Q: The target is a bacterial CULT domain-containing protein, possibly one domain of a longer chain: MDVSACFRESDFPAQGPVLEDMDSSELDESGRSALLCRTCGQPVTHLRDRIAVGGKHVHALFNPSGILFEVGCFGQAPGCRFEGEFTHAFTWFAGYAWRFAMCRRCAAHLGWEYRGADGGFAGLIMAELRESQS

The starting minibinder is: SEEEEEVRRILEAIARNLLEFVRKNPKNQPPWQRMQLENGNYLEFYIEVEREGGKVRVYIYYRVIRNQ

Modelled complex:
Amino acid sequence: MDVSACFRESDFPAQGPVLEDMDSSELDESGRSALLCRTCGQPVTHLRDRIAVGGKHVHALFNPSGILFEVGCFGQAPGCRFEGEFTHAFTWFAGYAWRFAMCRRCAAHLGWEYRGADGGFAGLIMAELRESQS
Amino acid sequence: SEEEEEVRRILEAIARNLLEFVRKNPKNQPPWQRMQLENGNYLEFYIEVEREGGKVRVYIYYRVIRNQ
């Protein structure tokens, strides 16, 4: 597959979602399953803890090194250990500083903790999680 | 400028990884995305993927927004 890229400043054919607040309206029956660290099985969060940020729960986001993450947003992630000082550097979510979120059991990198003026959320790498079997 | 160099590095890094993105997500399009630069301004960008005759062309639309 042959890939080429063209960069165009200020040529915006459409605007994406505006990241203005967290939306807590995502309660449903599918939220009963635990989400586990894919590496070690540590319970990390639950489907019931899913939230929308900027109108979406899952975001496809490139970091400054060009690595693509599918990031799911959660109101809490008690199975994570959060490490380091908060920084705004390269934040994907305007107004939120972040720090690394690691699995509290095996230290696998699971995503980031975000903290803003009105609270916070966890942005978790969906590929690093799996649903519980029961 | 330092900002222009940072923007160029980021956009080029994204372009280098687009093959893997297309392979993993053949039907998804990347959404509008924003990230804060080291100077506090924001880089906003949107990616369109065009497939034509076995070639993939990517258009990265971007702008820098001052954070004051």

A: Every structure here is predicted, and each verdict on binding is computed from those structures rather than measured.

Q: With the starting binder as the reference, what does Ile14→Met + Phe21→Ile + Phe45→Tyr do?

A: The modelled interaction gets weaker, and no reliable pose emerges. In the reference, Ile14 on the helix and Phe45 on the second strand touch target Phe62, while Phe21 meets target Leu68. Reshaping all three may spoil the fit to this hydrophobic patch.

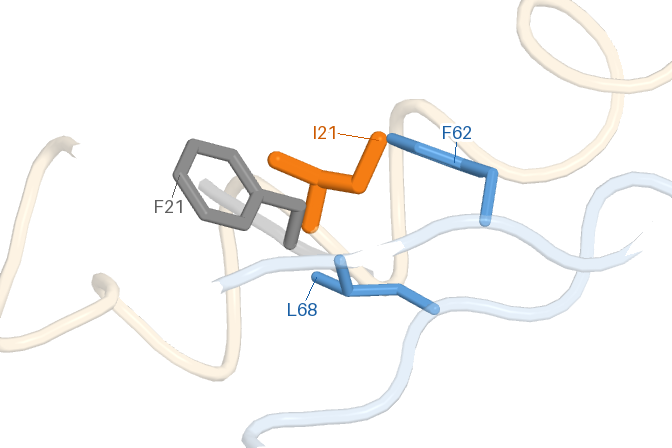
Phe21→Ile near target Phe62 and Leu68, with the old side chain gray, the new one orange and target residues blue. Dashes in these pictures mark polar contacts in a single prediction; the text counts only contacts that most of the models share.

Q: What about Phe45→Met + Tyr62→Ser?

A: This mutant comes out far ahead in the prediction and becomes the reference. Met45 leaves target Phe62 and only grazes target Phe12. On the third strand, Tyr62 lay against target Phe7, Arg8 and Glu9, with backbone hydrogen bonds to Arg8 and Ser10; serine keeps just the Arg8 bond. Removing bulk may relieve crowding, but the contacts don't explain the gain.

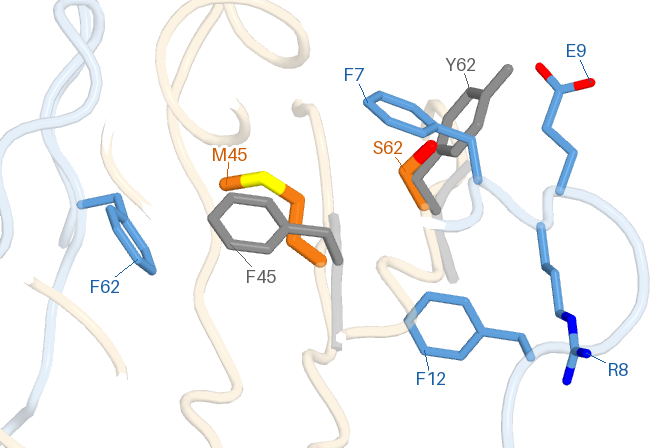
Tyr62→Ser and Phe45→Met with target Phe7, Arg8, Glu9, Phe12 and Phe62.

Q: And Ile14→Gln + Trp32→Tyr + Tyr46→Asp?

A: It is predicted to impair binding severely, leaving the pose uncertain. Ile14 touched target Phe62, and the strand residues Trp32 and Tyr46 covered target Phe12 and nearby prolines. Smaller or more polar side chains probably cover these nonpolar surfaces poorly.

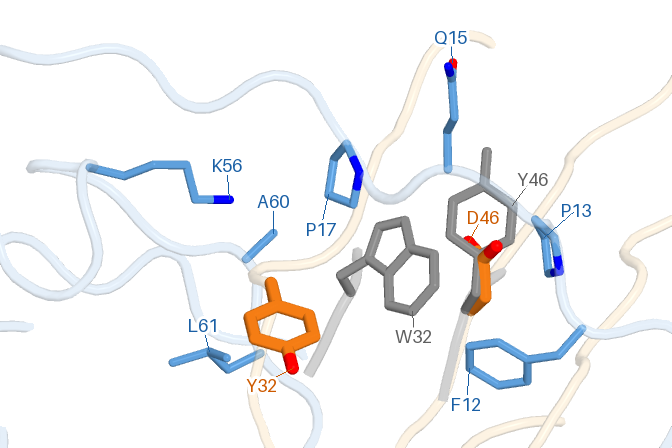
Trp32→Tyr and Tyr46→Asp, overlaid on the reference pose, near target Phe12, Pro13 and Pro17.

Q: How does Tyr61→Gln + Arg63→Leu fare?

A: It comes out behind in the prediction. Tyr61, on the third strand, spanned target Arg8, Asp11, Phe12 and Pro13, whereas glutamine reaches only Arg8. Leu63 still touches target Phe12, so losing the broad ring is the likelier cost.

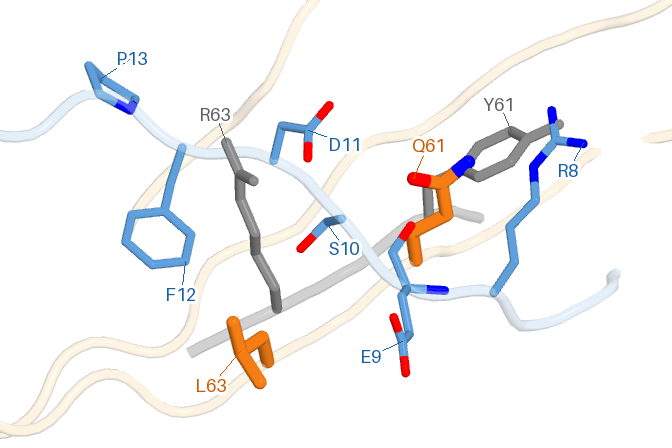
Tyr61→Gln and Arg63→Leu along target Arg8 to Pro13.

Q: What happens with Leu11→Phe + Tyr59→Leu?

A: The modelled interaction gets much weaker, with no dependable placement. Helix residue Leu11 rested on target Phe7, and strand residue Tyr59 on target Cys6 and Arg8. A ring might crowd the first site, or leucine might underfill the second.

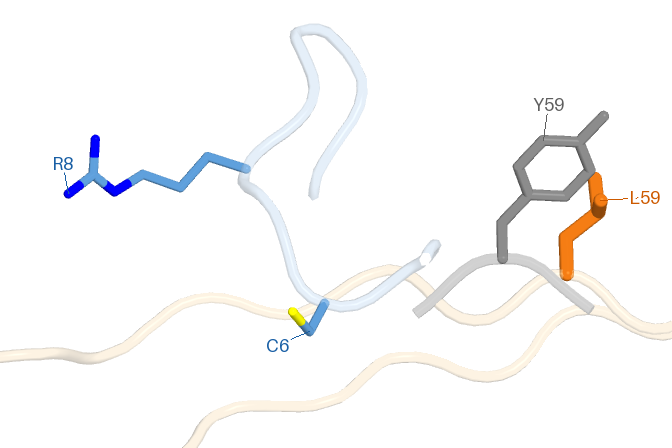
Tyr59→Leu beside target Cys6 and Arg8.

Q: And Asn17→Gly + Tyr46→Arg?

A: The pair is predicted to impair binding. Asn17 reached from the helix to hydrogen-bond with the backbone of target Gly66, which glycine merely brushes. Arg46 keeps the tyrosine's contact with target Phe12 but loses Pro13. Either loss could matter in this setting.

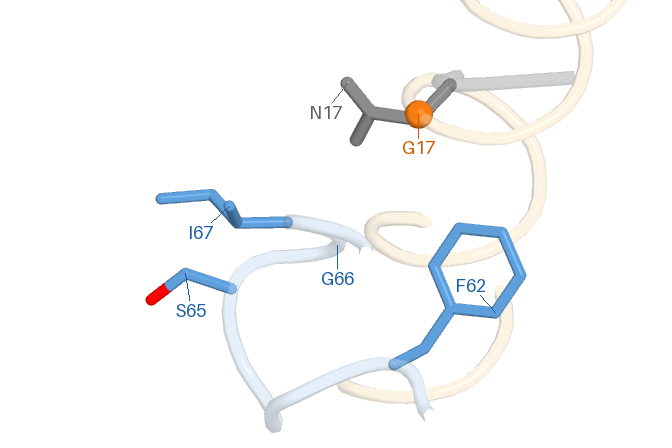
Asn17→Gly near target Phe62, Ser65 and Gly66.

Q: What of Ile10→Val + Gln29→Phe + Val56→Ala?

A: The mutant falls far behind in the prediction and cannot be placed with confidence. Ile10 touched target Pro64, and loop residue Gln29 had no stable partner. Val56 touched target Met1 and made backbone bonds with Asp2 and Ser4. Alanine favors strands less than valine does, which may loosen that pairing.

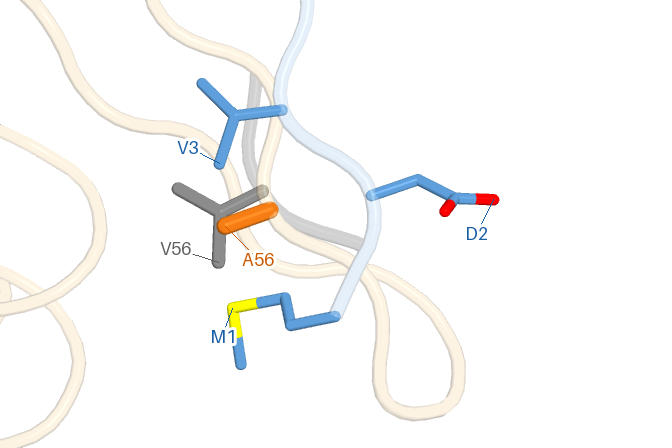
Val56→Ala beside target Met1, Asp2 and Val3.

Q: How about Glu12→Val + Ala13→Asp + Trp32→Gln + Val58→Ile?

A: Predicted binding is greatly impaired, and the pose is unresolved. Glu12 had no lasting contact, and Val58 paired with the target backbone at Ser4 and Cys6. The stronger suspects are a charge where Ala13 sat against target Ser65, and the loss of Trp32's ring from target Phe12, Gly16 and Pro17.

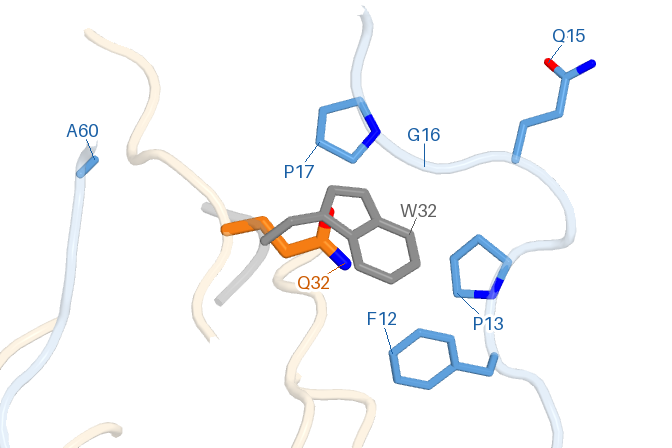
Trp32→Gln, overlaid on the reference pose, near target Phe12, Gly16 and Pro17.

Q: And Leu11→Ile + Leu19→Pro + Trp32→Ile + Val56→Thr?

A: The modelled interaction gets far weaker, and the binder shifts. Ile11 loses target Phe7, Pro19 loses a faint touch on target Met1 and Val3, and Ile32 keeps only target Phe12. The backbone bonds from binder positions 56 and 58 disappear. Proline, which disrupts helices, may contribute.

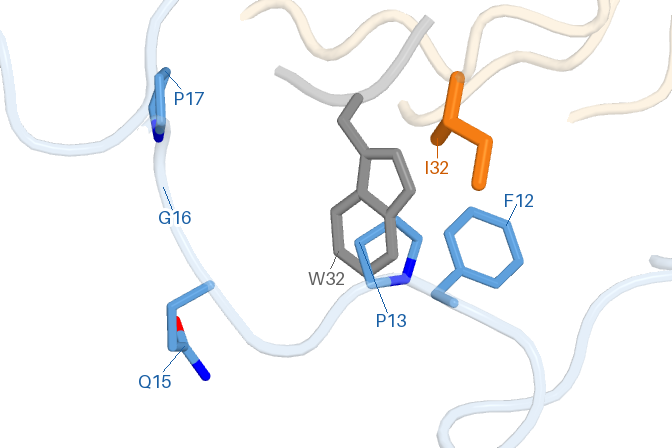
Trp32→Ile near target Phe12, Gly16 and Pro17.

Q: What does Phe21→Lys + Asn28→Phe + Gln29→Arg do?

A: The prediction is essentially unchanged, so the reference stays. Phe21 touched target Phe62 and Leu68, and lysine keeps only Leu68. The previously uninvolved loop position 28 now puts a ring on both, perhaps compensating. Arg29 finds no regular partner.

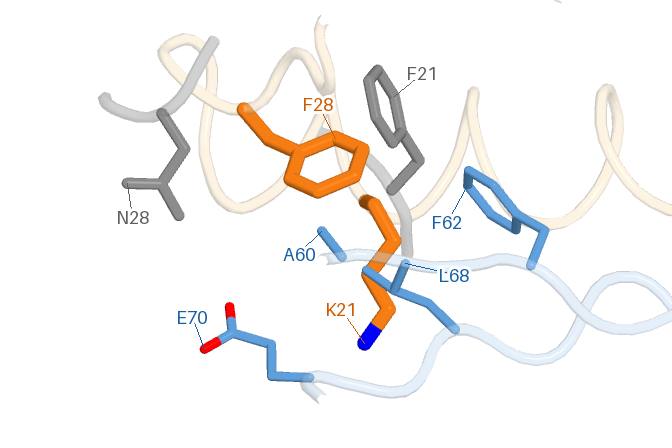
Phe21→Lys and Asn28→Phe near target Phe62 and Leu68.

Q: And Ala13→Lys + Ile60→Lys?

A: This lands far behind in the prediction, without a trustworthy pose. Ala13 sat against target Ser65, while Ile60 touched target Phe7 and made backbone bonds with Cys6 and Arg8. Long, charged side chains probably fit poorly in one or both places.

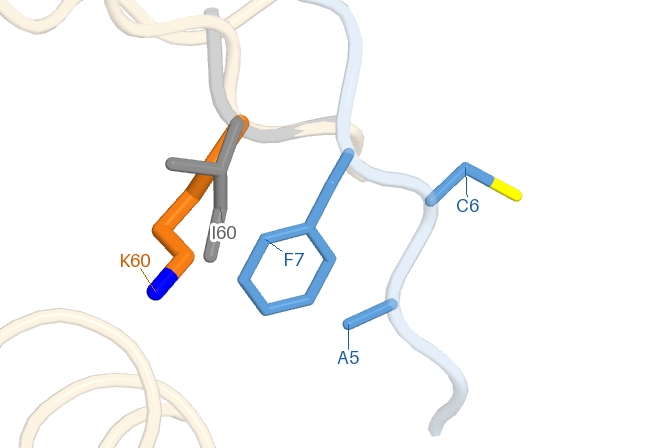
Ile60→Lys, overlaid on the reference pose, beside target Ala5, Cys6 and Phe7.

Q: What about Lys24→Phe + Tyr42→Lys?

A: Modelled binding weakens sharply, and no clear pose forms. Lys24 on the helix touched target Leu68, and Tyr42 on the second strand lay against target Ala94. Losing the tyrosine's flat surface may be the cost, though the new ring could also be responsible.

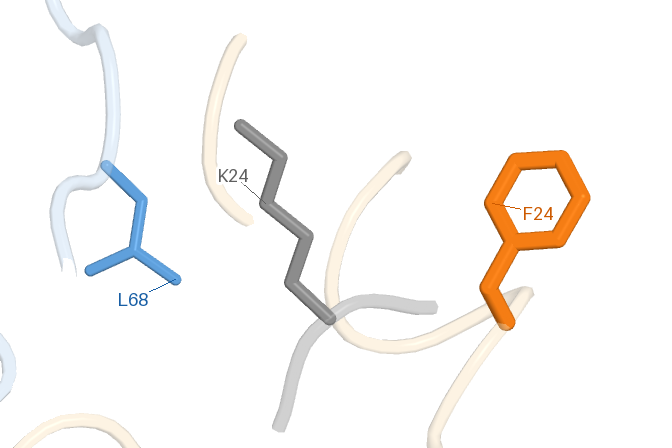
Lys24→Phe, overlaid on the reference pose, beside target Leu68.

Q: How does Asn28→Lys + Gln36→His come out?

A: Far behind in the prediction, with the placement in doubt. Asn28 had no consistent contact, and Gln36, on the first strand, made backbone bonds with target Phe90 and Thr91. Histidine could form those too, so the contacts leave the drop unexplained.

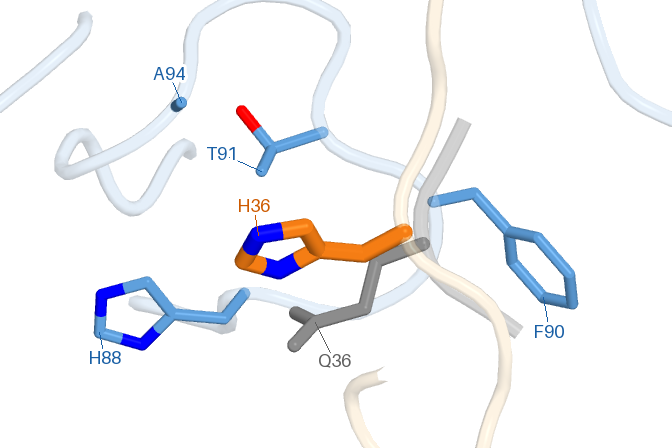
Gln36→His near target His88, Phe90 and Thr91.

Q: And Gln29→Ile + Arg34→His + Arg57→Phe + Arg63→Tyr?

A: The set is predicted to impair binding heavily, and the pose moves. Positions 29 and 34 stay marginal. On the third strand, position 57 trades target Cys6 for a graze of Asp2, and position 63 trades target Phe12 for Ser10. Removing three arginines may also reduce attraction to this acidic target segment.

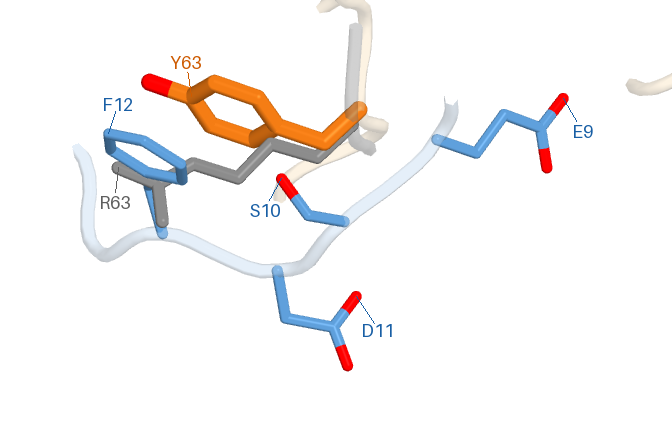
Arg63→Tyr near target Glu9, Ser10, Asp11 and Phe12.

Q: What happens with Gln29→Arg + Pro31→Phe + Arg34→Gln?

A: The modelled interaction gets stronger, and this becomes the reference. At the start of the first strand, Pro31 touched target Ala60; phenylalanine reaches Phe62 as well. Arg29 only brushes target Glu20, and Gln34 stays peripheral, near target Thr91, Trp92 and Ala94. Extra hydrophobic cover is a plausible cause, though it isn't isolated.

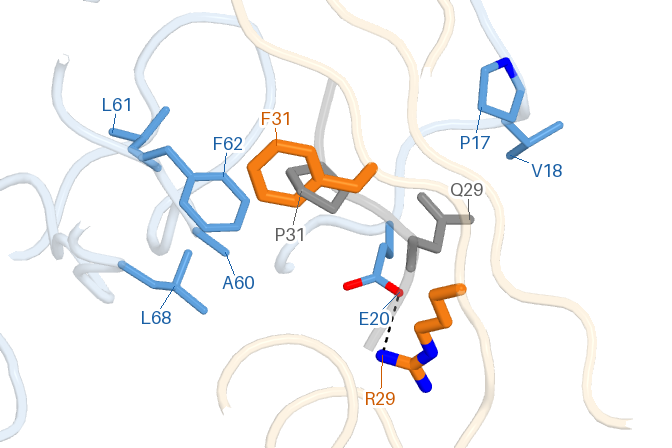
Pro31→Phe and Gln29→Arg near target Glu20, Ala60, Phe62 and Leu68.

Q: And Phe21→Tyr + Arg29→Gln?

A: It comes out level in the prediction and is not kept. Tyr21 holds target Leu68 but leaves Phe62, which binder Leu18 now touches. Gln29 gives up the faint contact with target Glu20, suggesting the arginine contributes little.

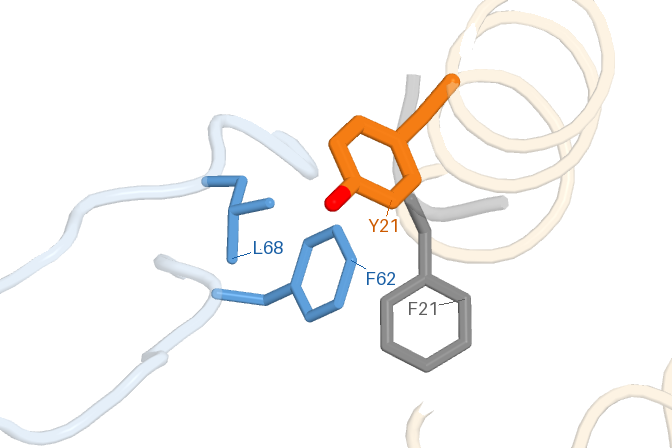
Phe21→Tyr beside target Phe62 and Leu68.

Q: What about Asn17→Gly + Leu18→Ala + Tyr46→Arg + Gly54→Asp?

A: Together they are predicted to improve binding, and all four carry forward. Gly17 loses the bond to target Gly66, and Arg46 leaves target Phe12, Pro13 and Pro17. However, position 18 moves from target Ala5 to Phe62, loop residue Asp54 gains a backbone bond with target Asp2, and binder Tyr42 bonds to the backbone of target Gly95. Since Asn17→Gly + Tyr46→Arg fell behind earlier, the benefit probably depends on Ala18, Asp54 or the changed reference.

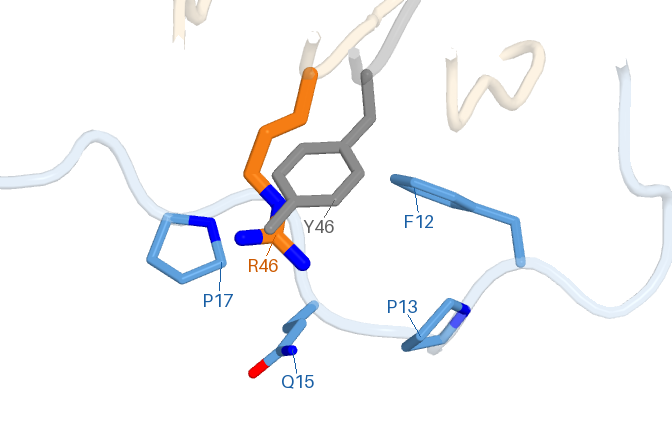
Tyr46→Arg near target Phe12, Pro13 and Pro17.

Q: And Arg23→Lys + Lys24→Arg + Asn28→Ser?

A: Predicted binding holds about steady, and the reference stays. Lys23 sits more firmly on target Val3 than the arginine did, while positions 24 and 28 have no persistent contact before or after. These mild swaps at the interface edge seem tolerated.

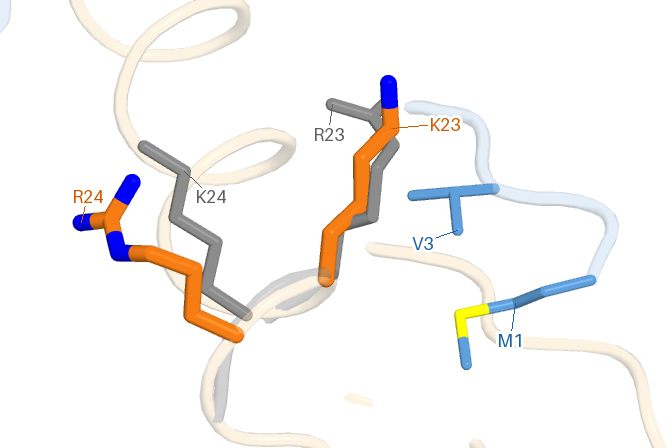
Arg23→Lys and Lys24→Arg with target Met1 and Val3.

Q: How does Leu19→Tyr + Gln33→Pro + Tyr42→Ile + Arg63→Ser fare?

A: The modelled interaction gets much weaker, and the binder is displaced. Position 19 moves from target Val3 to Phe7 and Arg8. Gln33 touched target Leu61 and Phe62 and bonded to the Phe62 backbone; proline, a poor strand residue, loses all of this. Ile42 loses the bond to target Gly95, and Ser63 leaves target Phe12.

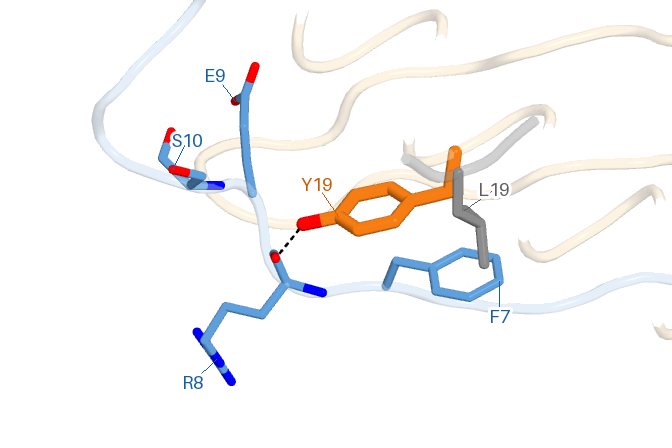
Leu19→Tyr, with the old binder overlaid on the new pose, near target Phe7 and Arg8.

Q: Which design is best overall?

A: The one combining Phe45→Met + Tyr62→Ser, then Gln29→Arg + Pro31→Phe + Arg34→Gln, then Asn17→Gly + Leu18→Ala + Tyr46→Arg + Gly54→Asp. It comes out far ahead of the start in the prediction, with a confidently modelled interface: SEEEEEVRRILEAIARGALEFVRKNPKNRPFWQQMQLENGNYLEMRIEVEREGDKVRVYIYSRVIRNQ

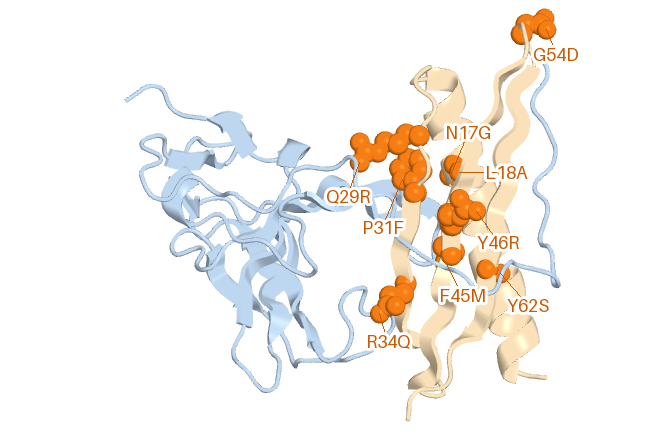
The final complex, target pale blue and binder pale orange, with side chains that differ from the start as orange spheres.

Q: What does this target want from a binder?

A: The predictions favor hydrophobic cover of target Phe62 and Leu68, supplied by binder Ile14, Ala18, Phe21, Phe31 and Ile47, with Met35 on target Pro64 and Phe90. They also favor backbone pairing, from binder Asp54 and Val56 to target Asp2 and Ser4, and from Gln36 to target Phe90 and Thr91. Binder Gln33 and Tyr42 add hydrogen bonds to the target backbone, and Tyr61 and Arg63 supply a ring and a long side chain against target Phe12.

Small residues appear to suit binder positions 13 and 62, while 23 and 29 tolerate polar swaps. The predictions argue against proline within the helix or at 33, and charge at 13 or 60. Every mutant replacing Trp32 also fell far behind, although it lacks a firm target contact in the best design. Because mutations always came in groups, each single-position preference is an inference.